The target was the DNA ligase D 3'-phosphoesterase domain-containing protein from Candidatus Aenigmatarchaeota archaeon.

Target sequence: MPEKKKIFVVHDHRSKQHHFDFRLQWKGSLKSWAIPKKIDPKNLTSRKLAIPTENHPLSYASFQGTIQEGYGKGTVKIWDSGEWEPISLKENKWVFTLKGKRLKGTFVLVRFPAGWLFFKKKS

Starting minibinder sequence: MSRVRKFFKENSKEILRIAKEKGLEEGAKFAAENVPSGYKAKVKKINDYWVVAVKDKDGEIADALLVGKNKTYMLPKEDYIDVAEYVFQ

Modelled complex:
Amino acid sequence: MPEKKKIFVVHDHRSKQHHFDFRLQWKGSLKSWAIPKKIDPKNLTSRKLAIPTENHPLSYASFQGTIQEGYGKGTVKIWDSGEWEPISLKENKWVFTLKGKRLKGTFVLVRFPAGWLFFKKKS
Amino acid sequence: MSRVRKFFKENSKEILRIAKEKGLEEGAKFAAENVPSGYKAKVKKINDYWVVAVKDKDGEIADALLVGKNKTYMLPKEDYIDVAEYVFQ
Repeated sequence: MPEKKKIFVVHDHRSKQHHFDFRLQWKGSLKSWAIPKKIDPKNLTSRKLAIPTENHPLSYASFQGTIQEGYGKGTVKIWDSGEWEPISLKENKWVFTLKGKRLKGTFVLVRFPAGWLFFKKKS
Repeated sequence: MSRVRKFFKENSKEILRIAKEKGLEEGAKFAAENVPSGYKAKVKKINDYWVVAVKDKDGEIADALLVGKNKTYMLPKEDYIDVAEYVFQ
């Protein structure tokens, strides 16, 4: 009887290649994209490169700490988190709401030939 | 049309020919090495594409081109800024 809630998390991953990981709970896991450039809360409407990465277990949404070895070696902090809701989910374009502390409103992930672009829809 | 965008449009067939014969990286490098004078270019692989990113003399992003196996893509400005900045990073 509990209402399904879909979570999102943005990890700030400070590794050899500092990036943000944008993760959406979807179908039992965290569907994920790496965003190589810093997400600036004061400029969310510019289209940011988002590179799809492997799904993660849902439990990873609460992870913060240090990855000791491997490609992703470095520190991970939760930069934002909250609920998300789909508006329209098409193969090449996802439109959804975010209810985070920093990321609030309607956002888009859209495909282009080399990956995806992530941005807040202009009001 | 900017000088860089005109260059990309006029040379897209030659860039693609080189990419098919010598590999995507070589096609991208050909484009980067031949951008109009006064511009600086750099190439980087992103997924199945090689990106040619171009800056003007003031360091501002001027354009970007994607080089793929079967086609080049001249990205609109709203799509190429962040991609090109990543290439120059």

All structures and binding outcomes here were computed, and none was checked by experiment.

## Tyr73 and Met74

Variant p.Tyr73Phe + p.Met74Gln gave a large loss in predicted affinity. Binder Tyr73, on strand 4, had rested against target Pro113, while neighbouring Met74 had no consistent partner. The variant could not be placed reliably on the target. Either the missing hydroxyl or the more polar neighbour could have been responsible.

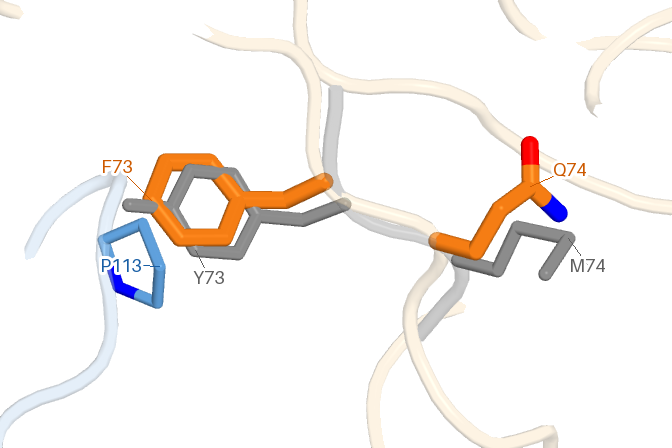
The p.Tyr73Phe + p.Met74Gln substitutions near target Pro113, with old side chains in gray, new ones in orange and target residues in blue. Here and below, any dashes link polar atoms that lie close in one sampled model; the discussion ignores those that don't recur across predictions.

## Asp79

Once p.Asp79Glu was made, the predicted interaction was severely undermined. Asp79, on the binder's helix 3, had formed a salt bridge with target Arg47 and touched target Leu117. Glutamate kept the charge, yet no dependable complex emerged, suggesting that its extra methylene was hard to accommodate.

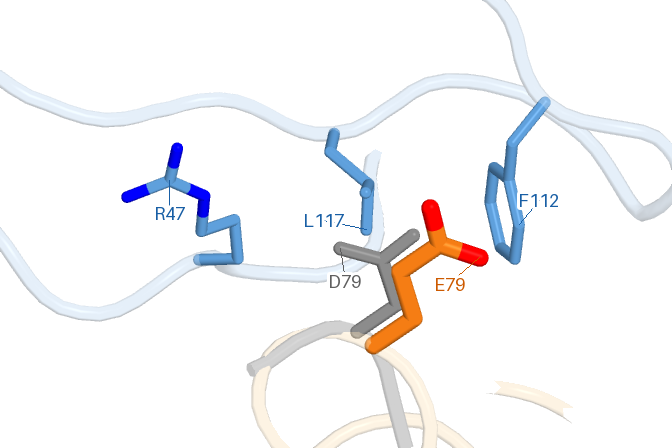
The p.Asp79Glu substitution with target Arg47, Phe112 and Leu117.

## Leu66

Predicted affinity after p.Leu66Tyr fell far below that of the running best, still the starting design. Leu66, on binder strand 3, had lain against target Phe112, Pro113 and Ala114. With tyrosine the binding mode became uncertain, perhaps because a long, rigid ring crowded this stretch of the target.

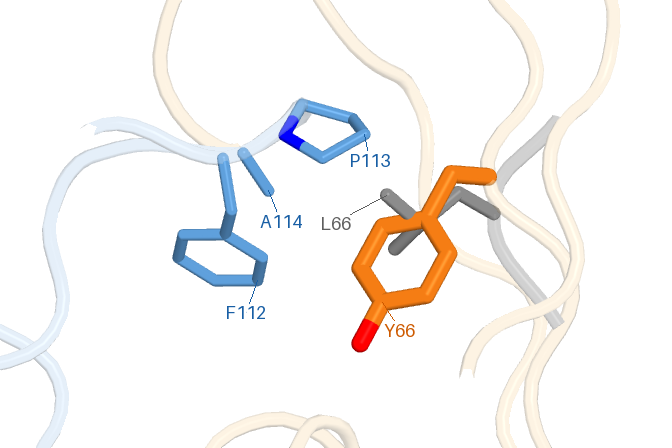
The p.Leu66Tyr substitution with target Phe112, Pro113 and Ala114.

## Tyr86

The effect of p.Tyr86Phe on predicted binding was strongly negative. Tyr86, on binder helix 3, had contacted target Pro36 and Leu49, and removing only its hydroxyl left no credible arrangement of the two proteins. These nonpolar contacts did not explain the loss, since phenylalanine could in principle have made them too.

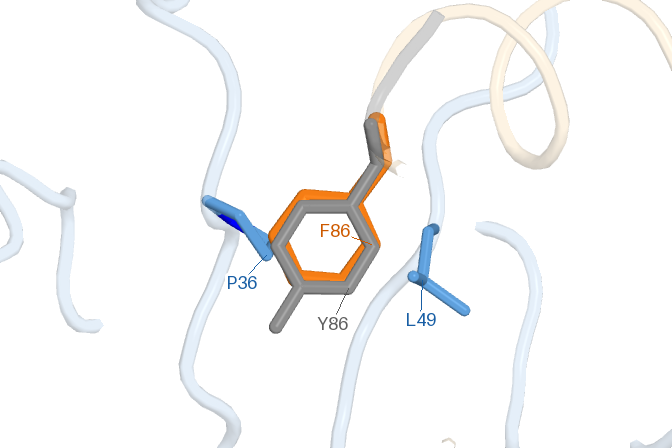
The p.Tyr86Phe substitution with target Pro36 and Leu49.

## Asp82

For p.Asp82Val, the computed verdict was probably no real difference. On binder helix 3, Asp82 had touched target Lys37 and Lys48 and hydrogen-bonded to the backbone of target Leu49. Valine instead leaned against target Arg47, Leu49 and Leu117, while nearby binder residues gained or lost nonpolar partners. The new packing apparently only offset what was given up, and the starting design was retained.

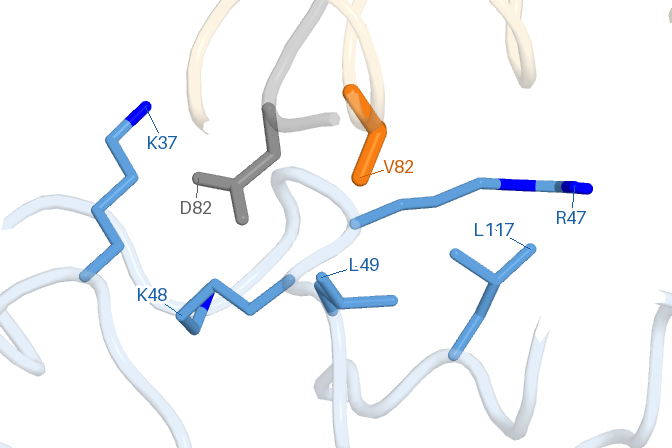
The p.Asp82Val substitution with target Lys37, Arg47, Lys48, Leu49 and Leu117.

## Glu85

Variant p.Glu85Gln brought a steep drop in predicted affinity. Glu85, also on binder helix 3, had formed a salt bridge with target Lys37, and the variant had no well-defined bound position. Glutamine is similar in size but neutral, so the negative charge was probably what mattered.

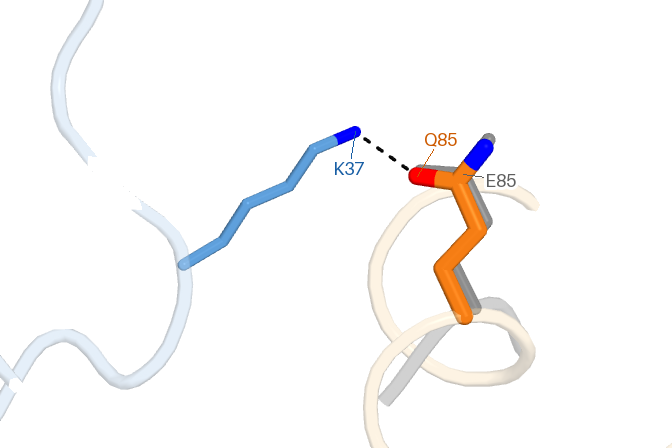
The p.Glu85Gln substitution with target Lys37.

## Asp79 revisited

With p.Asp79Thr in place, the modelled interaction was strengthened. The binder gave up Asp79's salt bridge to target Arg47 and its contact with target Leu117, and threonine only grazed target Arg111 and Phe112.

The binder also settled differently. Its Asp82 took over the salt bridge to target Arg47, and its Ile46 reached target Leu49 and Phe112, although binder Leu75, Glu78 and Asp82 lost contact with target Phe112, Arg47 and Lys37, respectively. The gain probably came from this rearrangement, which a short, neutral side chain may have allowed. This variant became the running best.

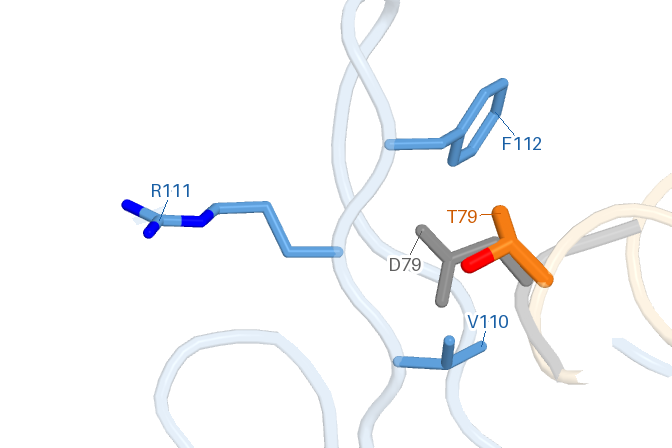
The p.Asp79Thr substitution with target Val110, Arg111 and Phe112, the old binder overlaid on the new pose.

## Ile46

Relative to the new running best, predicted affinity decreased sharply after p.Ile46Tyr. Ile46, on binder strand 1, had nestled against target Leu49, Phe112 and Ala114. No trustworthy complex was obtained with tyrosine, whose ring was probably too bulky for that nonpolar space.

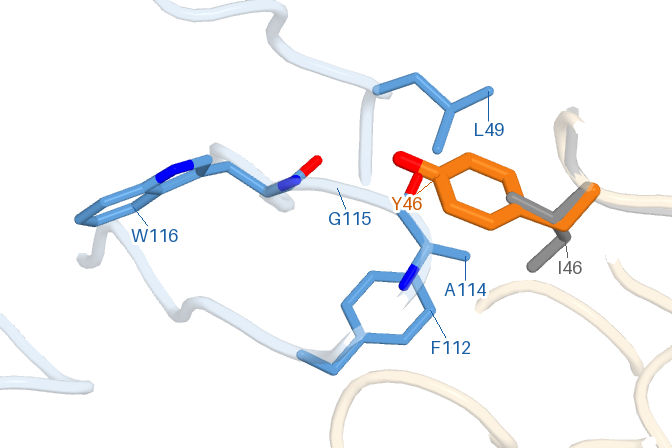
The p.Ile46Tyr substitution, overlaid on the earlier pose, with target Leu49, Phe112, Ala114, Gly115 and Trp116.

## Ile46 and Leu66

The effect of p.Ile46Val + p.Leu66Val on predicted binding was positive. Binder Val46 kept target Leu49 and Ala114 but let go of Phe112, while binder Val66 kept target Phe112 and Pro113 but let go of Ala114. The lost contacts did not explain a gain, though smaller side chains may have let the surfaces fit more comfortably. Neither substitution could be credited alone, and both joined Thr79 in the running best.

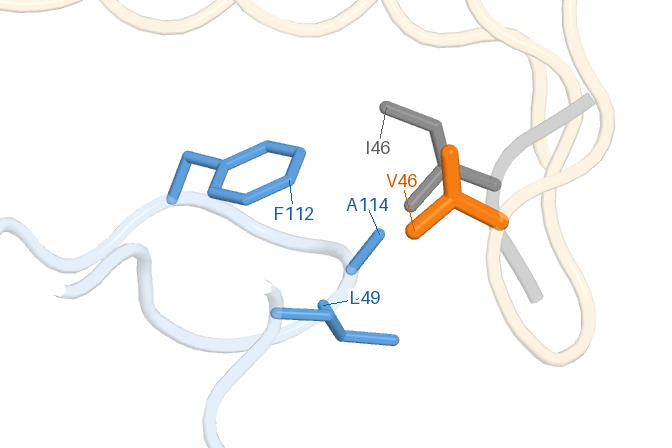
The p.Ile46Val substitution with target Leu49, Phe112 and Ala114.

## Tyr73

The computed reading of p.Tyr73Met was a probable large loss in affinity. Binder Tyr73 had still been lying against target Pro113, and with methionine the complex could not be modelled convincingly. Aromatic rings stack well against proline, and a flexible chain may have been a poor replacement for that flat face.

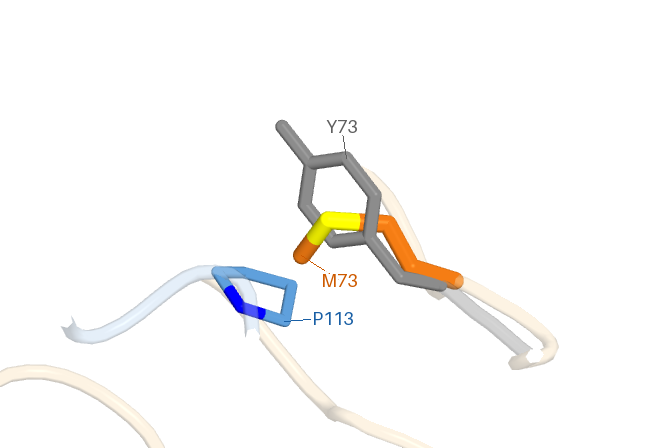
The p.Tyr73Met substitution with target Pro113.

## Tyr49

Variant p.Tyr49Val led to a large predicted loss in affinity. Tyr49, on binder strand 2, had covered target Pro113 and Ala114, whereas valine reached only Ala114. The binder moved, and its Asp82 traded the salt bridge with target Arg47 for one with target Lys37, also leaving target Val110 and Phe119. The ring had probably helped hold the binder in register on the target's loop.

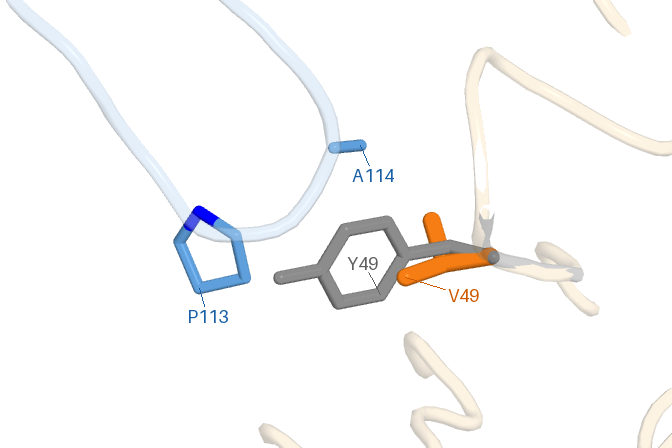
The p.Tyr49Val substitution with target Pro113 and Ala114, the old binder overlaid on the new pose.

## Glu85 revisited

After p.Glu85Asp, the predicted interaction was preserved at about the level of the running best. Binder Glu85 by then lay against target Arg47, and aspartate kept that contact while adding a salt bridge to it. This brought no clear benefit, possibly because exposed ion pairs compete with water. Either acid seemed acceptable, and Glu85 stayed.

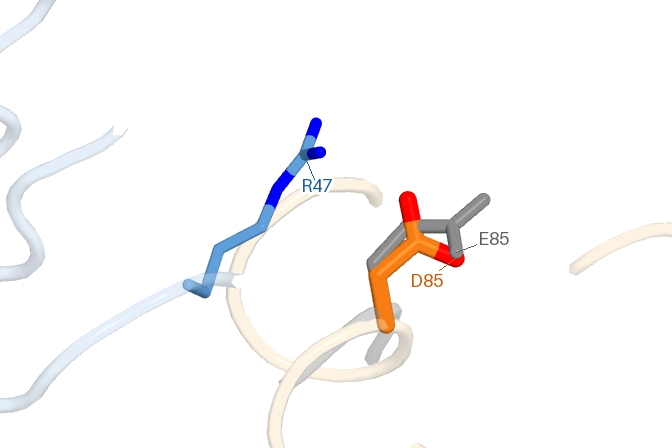
The p.Glu85Asp substitution with target Arg47.

## Tyr73 and Glu85

Following p.Tyr73Lys + p.Glu85Ile, predicted affinity fell well below that of the running best. The binder lost both the ring against target Pro113 and the acid beside target Arg47, and its placement became unreliable. Either substitution might have sufficed, given the earlier losses on removing that ring or that charge.

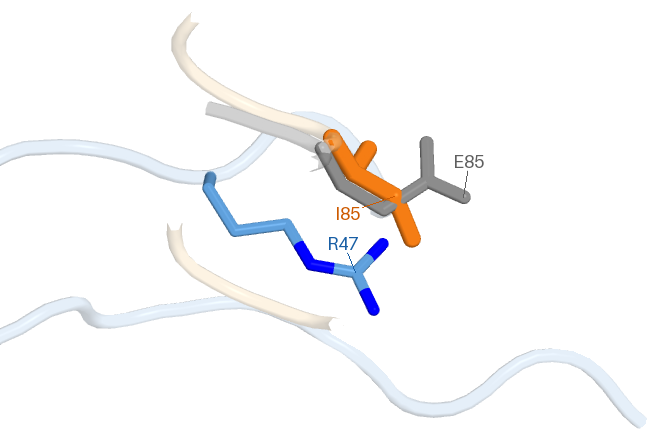
The p.Glu85Ile substitution, overlaid on the earlier pose, with target Arg47.

## Asp82 and Tyr86

Together, p.Asp82Asn + p.Tyr86Phe had a strongly negative effect on predicted binding. Binder Asp82 had paired with target Arg47 and touched target Val110 and Phe119, whereas asparagine only hydrogen-bonded to that arginine's backbone. As the binder repositioned, its residue 86 moved from target Arg47 and Leu117 to Pro36, Leu49 and Ile51. Losing the salt bridge may have contributed, but p.Tyr86Phe had already been costly alone in the starting design.

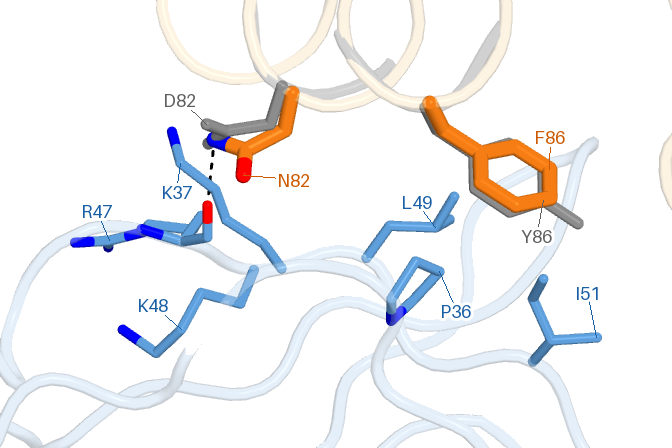
The p.Asp82Asn + p.Tyr86Phe substitutions with target Pro36, Lys37, Arg47, Lys48, Leu49 and Ile51, the old binder overlaid on the new pose.

## Val83 and Glu85

For p.Val83Ala + p.Glu85Lys, the prediction pointed to a major loss in affinity. On binder helix 3, Val83 had touched target Phe112, and Glu85 had touched target Arg47. The variant found no convincing position. Alanine may have left a gap and lysine may have repelled the arginine, but the effects could not be separated.

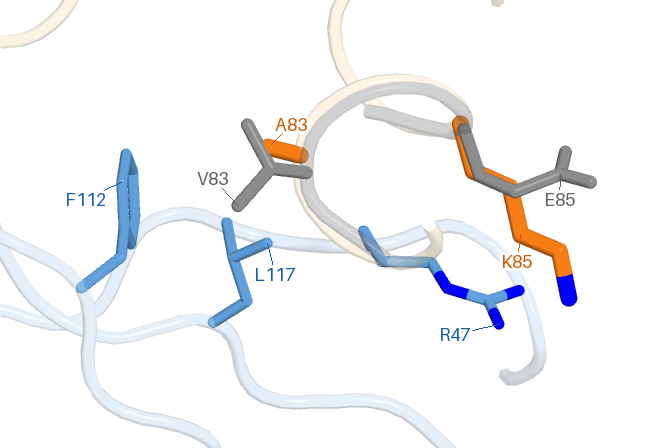
The p.Val83Ala + p.Glu85Lys substitutions, overlaid on the earlier pose, with target Arg47, Phe112 and Leu117.

## Asn47

Variant p.Asn47Arg produced a gain in predicted affinity. Asn47, in a binder loop, had hydrogen-bonded to the backbone of target Ala114. Arginine kept a bond to that backbone and also lay against target Leu49 and Ile51. Its long aliphatic stem probably supplied packing while its polar end remained a hydrogen-bond donor. The substitution was carried into the running best.

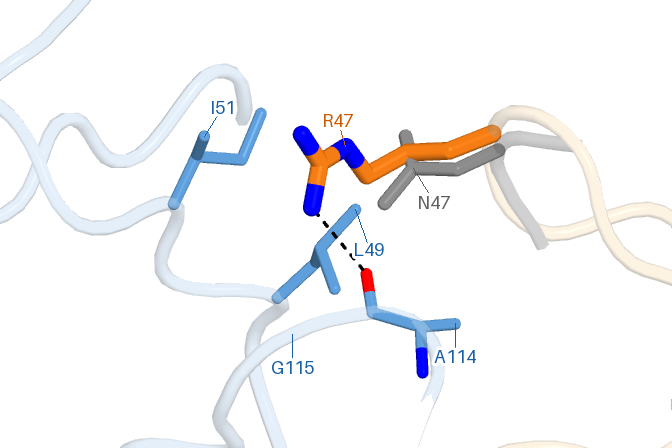
The p.Asn47Arg substitution with target Leu49, Ile51, Ala114 and Gly115.

## Leu75 and Val83

Once p.Leu75Ile + p.Val83Leu were introduced, the modelled interaction was greatly weakened. Binder loop residue 75 left target Pro113 and merely brushed Phe112, while binder Leu83 kept target Phe112 and added Leu49. The binder was displaced: its Val46 and Arg47 both lost target Leu49, and its Arg47 lost the bond to target Ala114. New contacts from binder Thr79 and Glu85 apparently did not compensate, and either substitution could have caused the movement.

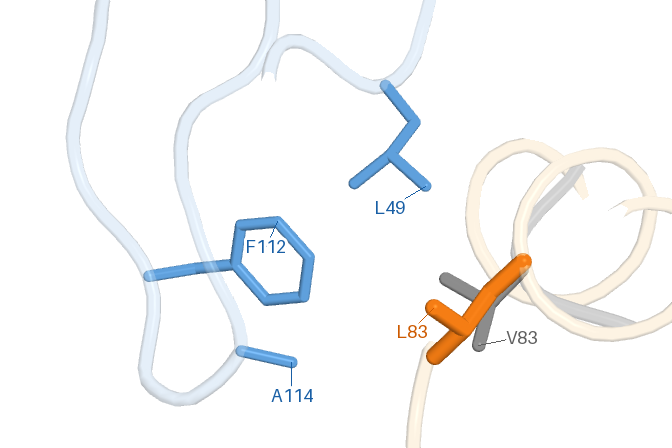
The p.Val83Leu substitution with target Leu49, Phe112 and Ala114, the old binder overlaid on the new pose.

## Tyr86 revisited

Compared with the running best, predicted affinity dropped steeply after p.Tyr86Thr. Binder Tyr86 had lain against target Arg47 and Leu117, and with threonine no reliable complex was found. Since phenylalanine had also fared badly, the position seemed to need both the ring and the hydroxyl at its tip.

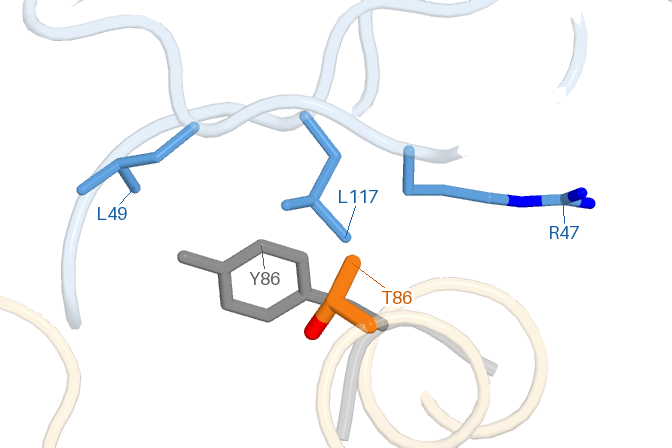
The p.Tyr86Thr substitution, overlaid on the earlier pose, with target Arg47, Leu49 and Leu117.

## What the predictions favored

The best design overall carried p.Ile46Val + p.Asn47Arg + p.Leu66Val + p.Asp79Thr. Its modelled interface was well defined, and its predicted binding was far better than that of the starting design.

Final sequence: MSRVRKFFKENSKEILRIAKEKGLEEGAKFAAENVPSGYKAKVKKVRDYWVVAVKDKDGEIADALVVGKNKTYMLPKETYIDVAEYVFQ

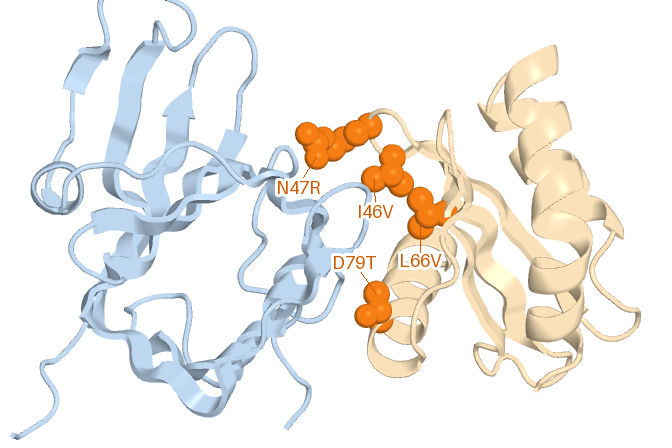
The whole final complex, with the target in pale blue, the binder in pale orange and side chains that differ from the start as orange spheres.

Around target Phe112, Pro113 and Ala114, the predictions favored tyrosines at binder positions 49 and 73 and compact aliphatic residues at 46 and 66, where the valines were tested only together. Binder Leu75 and Val83 completed this nonpolar surface, though neither was varied alone. Binder position 47 did best with arginine, which reached target Leu49 and Ile51 while bonding to the Ala114 backbone.

Around target Arg47, the predictions favored an acid at binder position 85, tyrosine at 86 and a small, neutral threonine at 79. Binder Gln89 hydrogen-bonded to that arginine's backbone, and binder Asp82 supplied the salt bridge, although valine had been tolerated at 82 before the binder rearranged.

The changes to avoid, by these predictions, were bulky rings at binder positions 46 and 66, glutamate at 79, loss of the negative charge at 85, and replacement of the tyrosines at 49, 73 and 86.